Redesigning a minibinder for a cyclic nucleotide-binding domain-containing protein

The target was a cyclic nucleotide-binding domain-containing protein from Planctomycetales.

Target sequence: MQYPSTADSGILINSLVIETHAARLLADLSEGERGLLVRIMTAQDFGPEEVIVQQGSVTRNVWMVLAGECAVIKEPPIGSPAKPVSLAVLKPLDVFGEMTLLDPEPHVATVQATTDVRTLRLRGRDFDDLLDAQPRLACRLTCNLLRIVSDRLRSVDEQLTGCLDDHQLRQQRQSWQQLRERLGKLYAGSPA

Starting binder sequence: MPKSPQEKNFEVLLNVAEDLLKKDPDDEEGWEIIGAAAFILAVSGPALFSEELKEKFERLKNGQ

The two are predicted to dock like this:
Amino acid sequence: MQYPSTADSGILINSLVIETHAARLLADLSEGERGLLVRIMTAQDFGPEEVIVQQGSVTRNVWMVLAGECAVIKEPPIGSPAKPVSLAVLKPLDVFGEMTLLDPEPHVATVQATTDVRTLRLRGRDFDDLLDAQPRLACRLTCNLLRIVSDRLRSVDEQLTGCLDDHQLRQQRQSWQQLRERLGKLYAGSPA
Amino acid sequence: MPKSPQEKNFEVLLNVAEDLLKKDPDDEEGWEIIGAAAFILAVSGPALFSEELKEKFERLKNGQ
């Protein structure tokens, strides 16, 4: 049986529901739960070089890449002579914007399409509605987002370790660990 | 007023974890959700969350 006559979108969405069990955002969800989430998300397309997320902006959206590739770029502080740094390439089923549902801080990096890109977008208000309507499902999404964040932090540590000699390794790891500790102290509240 | 989206999410996490852990104190999903709440509290900072919710988090984390 063919899908309905609006079926190009419906067939694609249903295909993605079946295939998205490998998507980290939708991990450990039933096919029905994935279908619900895919249906409340909105397809959004971007052309090459189009900026999807600007570092420093405050928006509450999460995107999952369906096709194409994006670059994650860290912009230097204003006035710094440093050049922008490419941190990662996002590929189909990768997620970005993931912290904005959990943390009110501005985006820490820019995400830019490098090809034609198609995404599914979950808006913050759609997630807020899900918290009311399907609280256990919303909690599982939150846990999946945190696993993605945690794995990315671990991956950055491993890349730094693999790229530096022993002395530079120790200095860079100390600096990075000190930054994490300082950020942890800021979010844990006032010290006495 | 005090119900930011982050605080709402935190409250829902705690309520769902509480329900799961009442049924089974060793429920893996319940403890994963407590871990998520801990992470959010650490990243977002405790000032975003009411004292009532932070007290509930501490009780649940300690098996109470």
């Amino acid at each position: 049986m063919q899908y309905p006559s609006t079926a190009d979108s419906g067939i694609l969405i249903n295909s993605l529901v079946i295939e998205t069990h490998a998507a980290r955002l939708l991990a450990d969800l039933s096919e029905g739960e994935r279908g619900l989430l895919v249906r409340i998300m909105t397809a959004q397309d971007f052309g090459p070089e189009e900026v999807i997320v600007q570092q420093g902006s405050v928006t509450r959206n999460v995107w999952m890449v369906l096709a194409g590739e994006c670059a994650v770029i860290k912009e230097p502080p204003i006035g710094s002579p440093a050049k922008p740094v490419s941190l990662a390439v996002l590929k189909p089923l990768d997620v970005f914007g993931e912290m904005t549902l959990l943390d009110p801080e501005p985006h820490v990096a820019t995400v830019q399409a490098t090809t034609d890109v198609r995404t599914l977008r979950l808006r913050g208000r759609d997630f807020d509605d899900l918290l009311d309507a399907q609280p256990r499902l919303a909690c599982r999404l939150t846990c999946n987002l945190l696993r993605i964040v945690s794995d990315r932090l671990r991956s950055v540590d491993e890349q730094l370790t693999g790229c530096l000699d022993d002395h530079q390794l120790r200095q860079q790891r100390q600096s990075w660990q000190q930054l994490r500790e300082r950020l942890g102290k800021l979010y844990a509240g006032s010290p006495a | 007023m005090p119900k930011s989206p982050q605080e709402k999410n935190f409250e829902v996490l705690l309520n769902v974890a509480e329900d799961l852990l009442k049924k089974d104190p060793d429920d893996e999903e319940g403890w994963e959700i407590i871990g998520a709440a801990a992470f959010i509290l650490a990243v977002s900072g405790p000032a975003l969350f009411s004292e009532e919710l932070k007290e509930k988090f501490e009780r649940l984390k300690n098996g109470q």

All structures and outcomes described here were predicted by computation, and none was confirmed by experiment.

The first trial made the change Q6N in helix 1 of the binder, where Gln6 lay against target Leu102 and Pro104. The variant was predicted to lose affinity and was set aside. Asn6 formed a hydrogen bond to the backbone of target Leu102, while binder Ser44 lost its own bond to that backbone. The shorter side chain probably covered this patch less well.

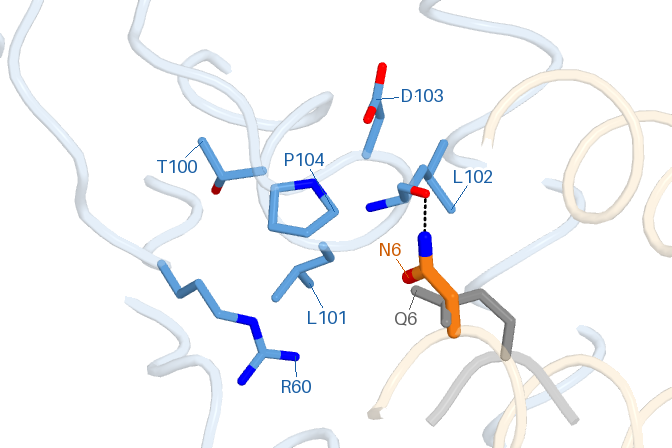
Q6N near target Leu102, Asp103 and Pro104, with the old side chain gray, the new one orange and target residues blue. The close-ups each come from a single predicted structure, whose polar contacts are dashed; the text follows the consensus of the predictions, so the two can differ.

Trial 2 introduced K23E in helix 1, where binder Lys23 had no consistent contact with the target. Predicted binding improved, and the variant became the running best. Glu23 made no consistent contact either, so local interactions did not explain the gain. Elsewhere, binder Gln6 and Ser44 gained hydrogen bonds to target Asp103, binder Phe39 met target Met99, and binder Ile40 and Ser44 lost interactions with target Leu102.

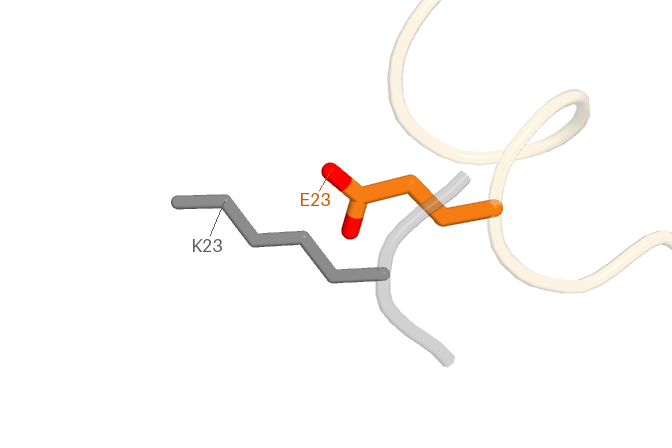
K23E, with no target residue near enough to be drawn.

Trial 3 tested A36V in helix 2, where binder Ala36 grazed target Thr142, Cys143, Leu146 and Tyr187. Set against the running best, the variant was far inferior in predicted binding and was discarded. It could not be placed reliably on the target. A likely reason was that the helix approached too closely here to admit a branched side chain.

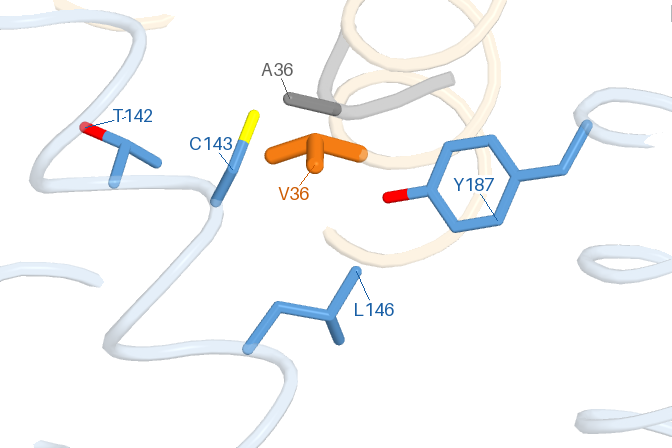
A36V with target Thr142, Cys143, Leu146 and Tyr187.

Trial 4 combined L20E/G35L. Binder Leu20, in helix 1, made slight contact with target Arg136, as binder Gly35, in helix 2, did with target Tyr187. Computed affinity declined sharply, and neither change was kept. No dependable binding arrangement emerged, and the loss could not be assigned to either change alone.

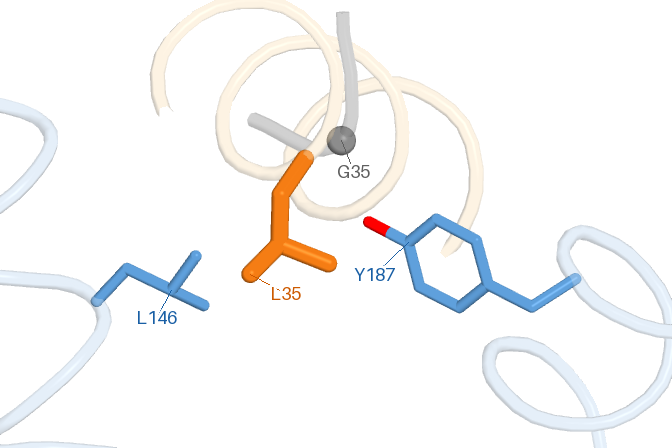
G35L with target Leu146 and Tyr187.

Trial 5 made the single change G35E, replacing the same glycine beside target Tyr187. With glutamate in place, predicted affinity rose, and the change was carried forward. Binder Glu35 now rested against the tyrosine. Its methylene groups plausibly supplied a surface for the ring while its carboxylate could stay in water, and glutamate also favors a helix more than glycine does.

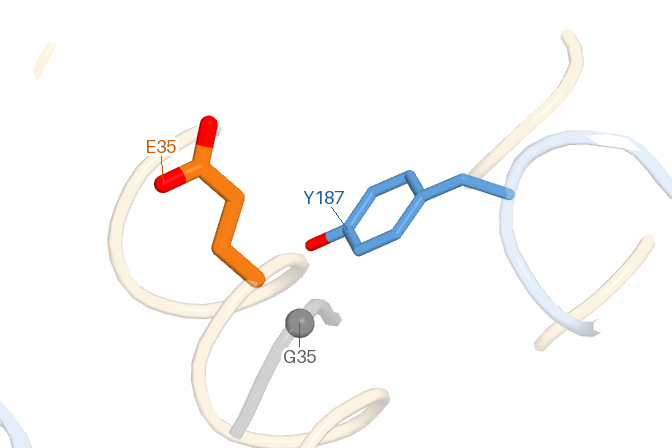
G35E with target Tyr187.

Trial 6 introduced A36L, at the binder alanine that lightly touched target Thr142, Cys143 and Leu146. The variant was predicted to lose much of its affinity and was dropped. As with valine, no reliable complex was obtained. The sparse contacts of alanine apparently marked a tight space, with little room to fill.

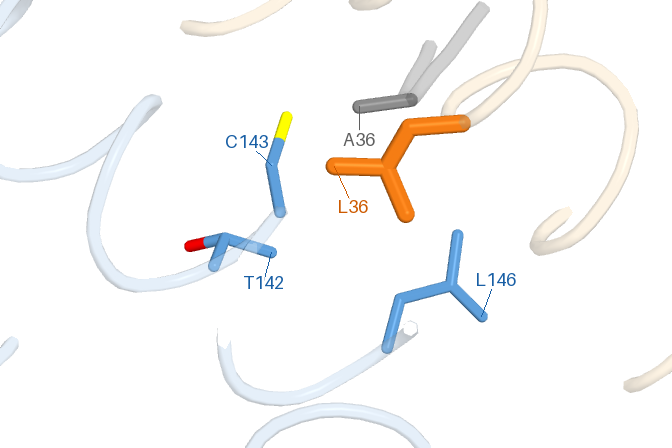
A36L with target Thr142, Cys143 and Leu146.

Trial 7 tested I33E in helix 2, where binder Ile33 lay against target Cys139. Modelled binding deteriorated greatly, leaving the running best unchanged. The variant had no well-defined position on the target. Glutamate probably removed a hydrophobic contact and put a charge where shedding water would be costly.

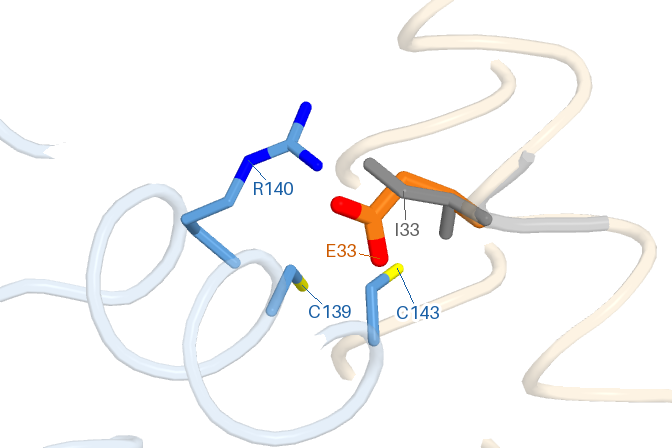
I33E laid onto the earlier design's pose, with target Cys139, Arg140 and Cys143.

Trial 8 combined E29K/A38Q in helix 2. Binder Glu29 formed salt bridges with target Arg136 and Arg140, and binder Ala38 sat against target Tyr187. Predicted binding was far inferior to that of the running best, and both changes were discarded. Lys29 only brushed target Arg140, Gln38 only brushed target Leu186, and binder Leu41 lost its contact with that leucine. Reversing the charge beside the arginines was a plausible cause, although the two changes were not separated.

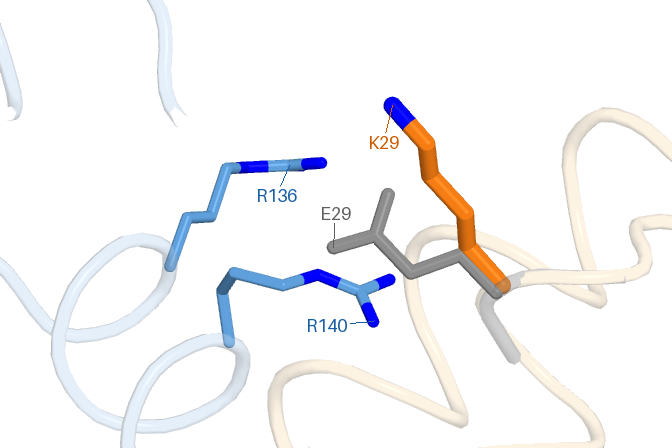
E29K with target Arg136 and Arg140.

Trial 9 made the change L13P in helix 1, where binder Leu13 contacted target Cys139 and Thr142. Computed affinity declined, so leucine stayed. Pro13 kept only the cysteine contact. Binder Asn9 gained a hydrogen bond to the backbone of target Leu101, but binder Pro5 parted from target Arg60, and binder Gln6 from target Asp103 and Pro104. Proline cannot donate a backbone hydrogen bond and may have distorted the helix.

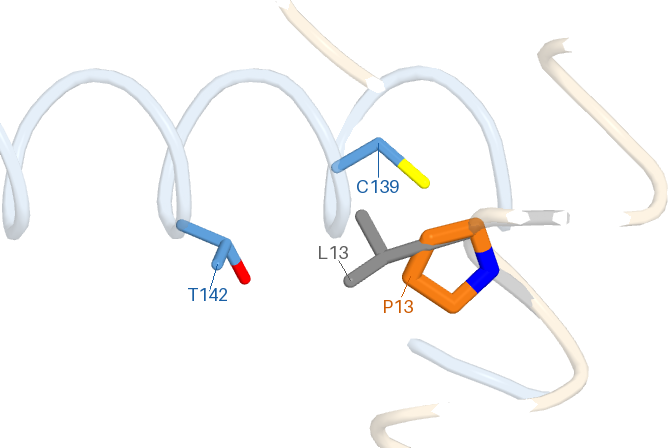
L13P with target Cys139 and Thr142.

Trial 10 introduced E29Q/E35G/A36E/L41V along helix 2. Binder Glu29 paired with target Arg136 and Arg140, binder Glu35 and Leu41 leaned on target Tyr187 and Leu186 respectively, and binder Ala36 grazed target Thr142, Cys143 and Leu146. With these changes, predicted affinity fell steeply, and none was retained. The binder could not be positioned with confidence. Lost salt bridges, removal of the helpful Glu35 and crowding at position 36 could each have contributed.

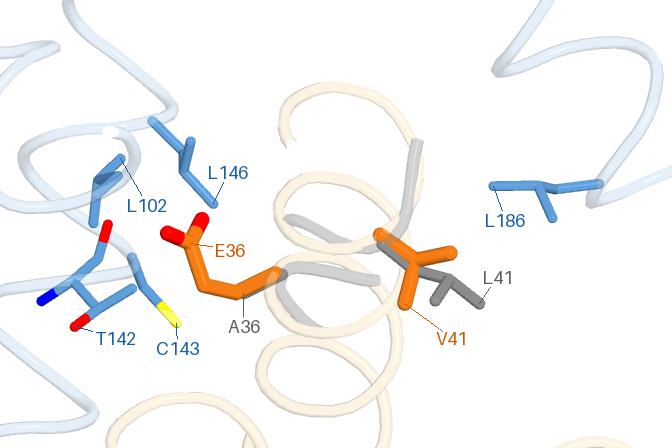
A36E/L41V laid onto the earlier design's pose, with target Leu102, Thr142, Cys143, Leu146 and Leu186.

Trial 11 tested K8V in helix 1. Binder Lys8 formed a salt bridge with target Asp132, donated a hydrogen bond to the backbone of target Asp128 and lay along target Leu131. The variant suffered a large loss of predicted affinity and was set aside. Val8 retained only a glancing contact with the leucine. The site seemed to need both the long hydrocarbon stem of lysine and its charged tip.

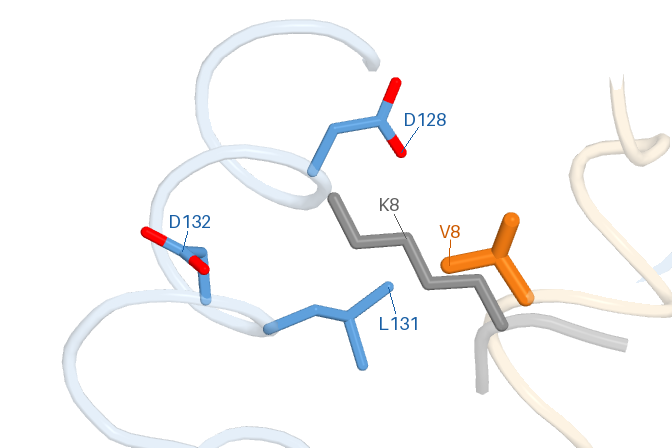
K8V with target Asp128, Leu131 and Asp132.

Trial 12 combined N9V/E32D. Binder Asn9, in helix 1, contacted target Phe127 and Leu131, while binder Glu32, in helix 2, touched target Cys143 and formed salt bridges with target Arg140 and Arg147. Modelled binding improved, and both changes entered the running best. Val9 now contacted target Leu102, Asp32 merely grazed target Cys143 and Arg147, and binder Ser44 lost its hydrogen bond to target Asp103. A nonpolar residue in the hydrophobic surroundings of position 9 may have outweighed the lost polar interactions, but neither change was tested alone.

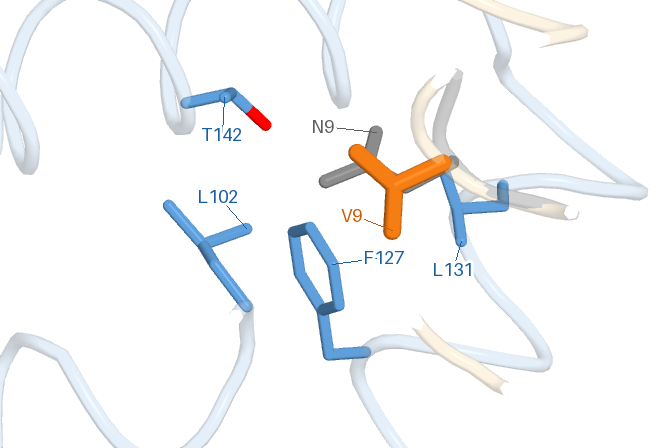
N9V with target Leu102, Phe127, Leu131 and Thr142.

Trial 13 introduced V9L/K22R/S44G/Q64N. Binder Val9 rested on target Leu102, and binder Ser44, in helix 2, skimmed target Leu102 and Asp103. Binder Lys22, in helix 1, and the terminal Gln64 had no persistent target contacts. Predicted binding was superior to that of the running best, and all four changes were kept. Leu9 reached target Phe127, Leu131 and Thr142, and Gly44 lightly touched target Arg182. Binder Phe39 gained contact with target Leu102, while binder Arg22 and Asn64 remained unengaged. Leucine may have filled the hydrophobic patch better, though its contribution was not isolated.

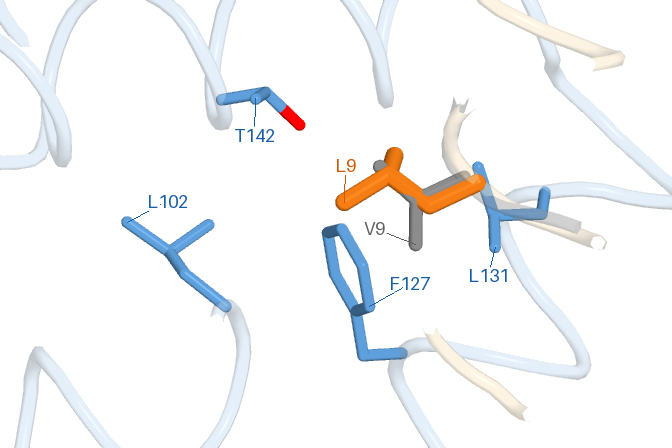
V9L with target Leu102, Phe127, Leu131 and Thr142.

Trial 14 tested R22E/A42M. Binder Arg22 had no regular partner on the target. Binder Ala42, in helix 2, sat against target Arg182 and Leu183, with a hydrogen bond from the arginine to its backbone. Computed affinity held about steady, and the running best was retained. Glu22 found no partner, and Met42 contacted target Leu179 in place of the earlier residues, perhaps a roughly even exchange.

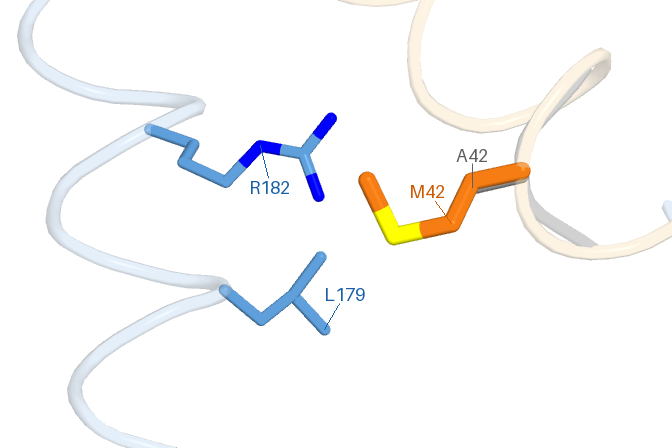
A42M with target Leu179 and Arg182, the old binder laid onto the new pose.

Trial 15 combined L20E/I40K. Binder Leu20 brushed target Arg136, and binder Ile40, in helix 2, lay against target Leu102. With this pair, predicted affinity fell sharply, and neither change was kept. Glu20 formed a salt bridge with target Arg136, and Lys40 bonded to the backbone of target Leu102. However, the binder shifted, and its Glu29, Glu35 and Phe39 lost interactions with target Arg136, Tyr187 and Val149 respectively. Lysine may have been ill suited to a hydrophobic site, or Glu20, also present in trial 4, may have competed with Glu29 for the arginine.

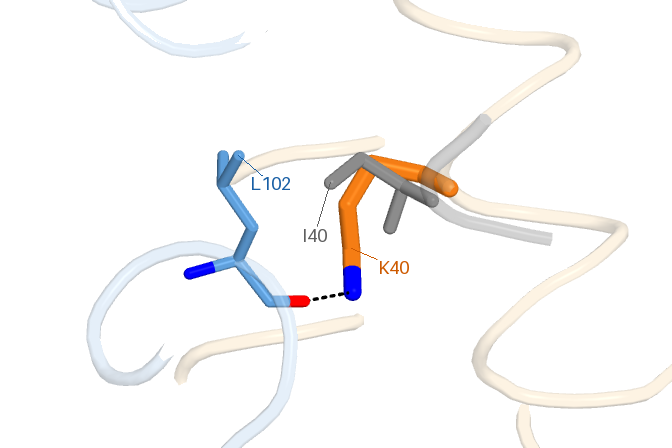
I40K with target Leu102.

The best design overall came from trial 13. It differed from the start by N9L/K22R/K23E/E32D/G35E/S44G/Q64N and was predicted to bind far better, with a confidently modelled interface.

Final binder sequence: MPKSPQEKLFEVLLNVAEDLLREDPDDEEGWDIIEAAAFILAVGGPALFSEELKEKFERLKNGN

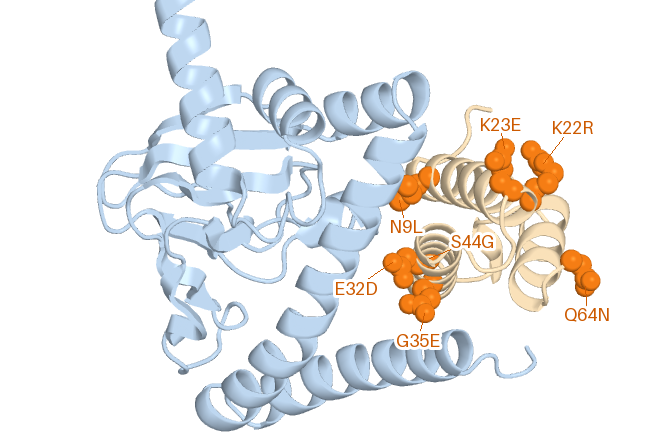
The final complex, with the target pale blue, the binder pale orange and side chains that differ from the start as orange spheres.

In helix 1 of the binder, the predictions favored lysine at position 8 beside target Asp132, glutamine over asparagine at 6, and leucine over proline at 13. A hydrophobic residue at 9, near target Phe127 and Leu131, accompanied two gains, always alongside other changes. Glutamate was preferred at 23 for no evident contact reason.

In helix 2, the predictions favored nonpolar Ile33 against target Cys139, Glu35 against target Tyr187, and a side chain as small as alanine at 36. Combined changes also suggested keeping an acid at 29 for target Arg136 and Arg140, and a hydrophobic residue at 40 for target Leu102. Binder Val12, Val16, Phe39 and Val43 supplied much of the remaining nonpolar interface but were never varied. The changes to avoid, on these predictions, were bulk at 36, an acid at 33, proline at 13 and loss of the lysine at 8, and, less certainly, glutamate at 20 or lysine at 29 or 40.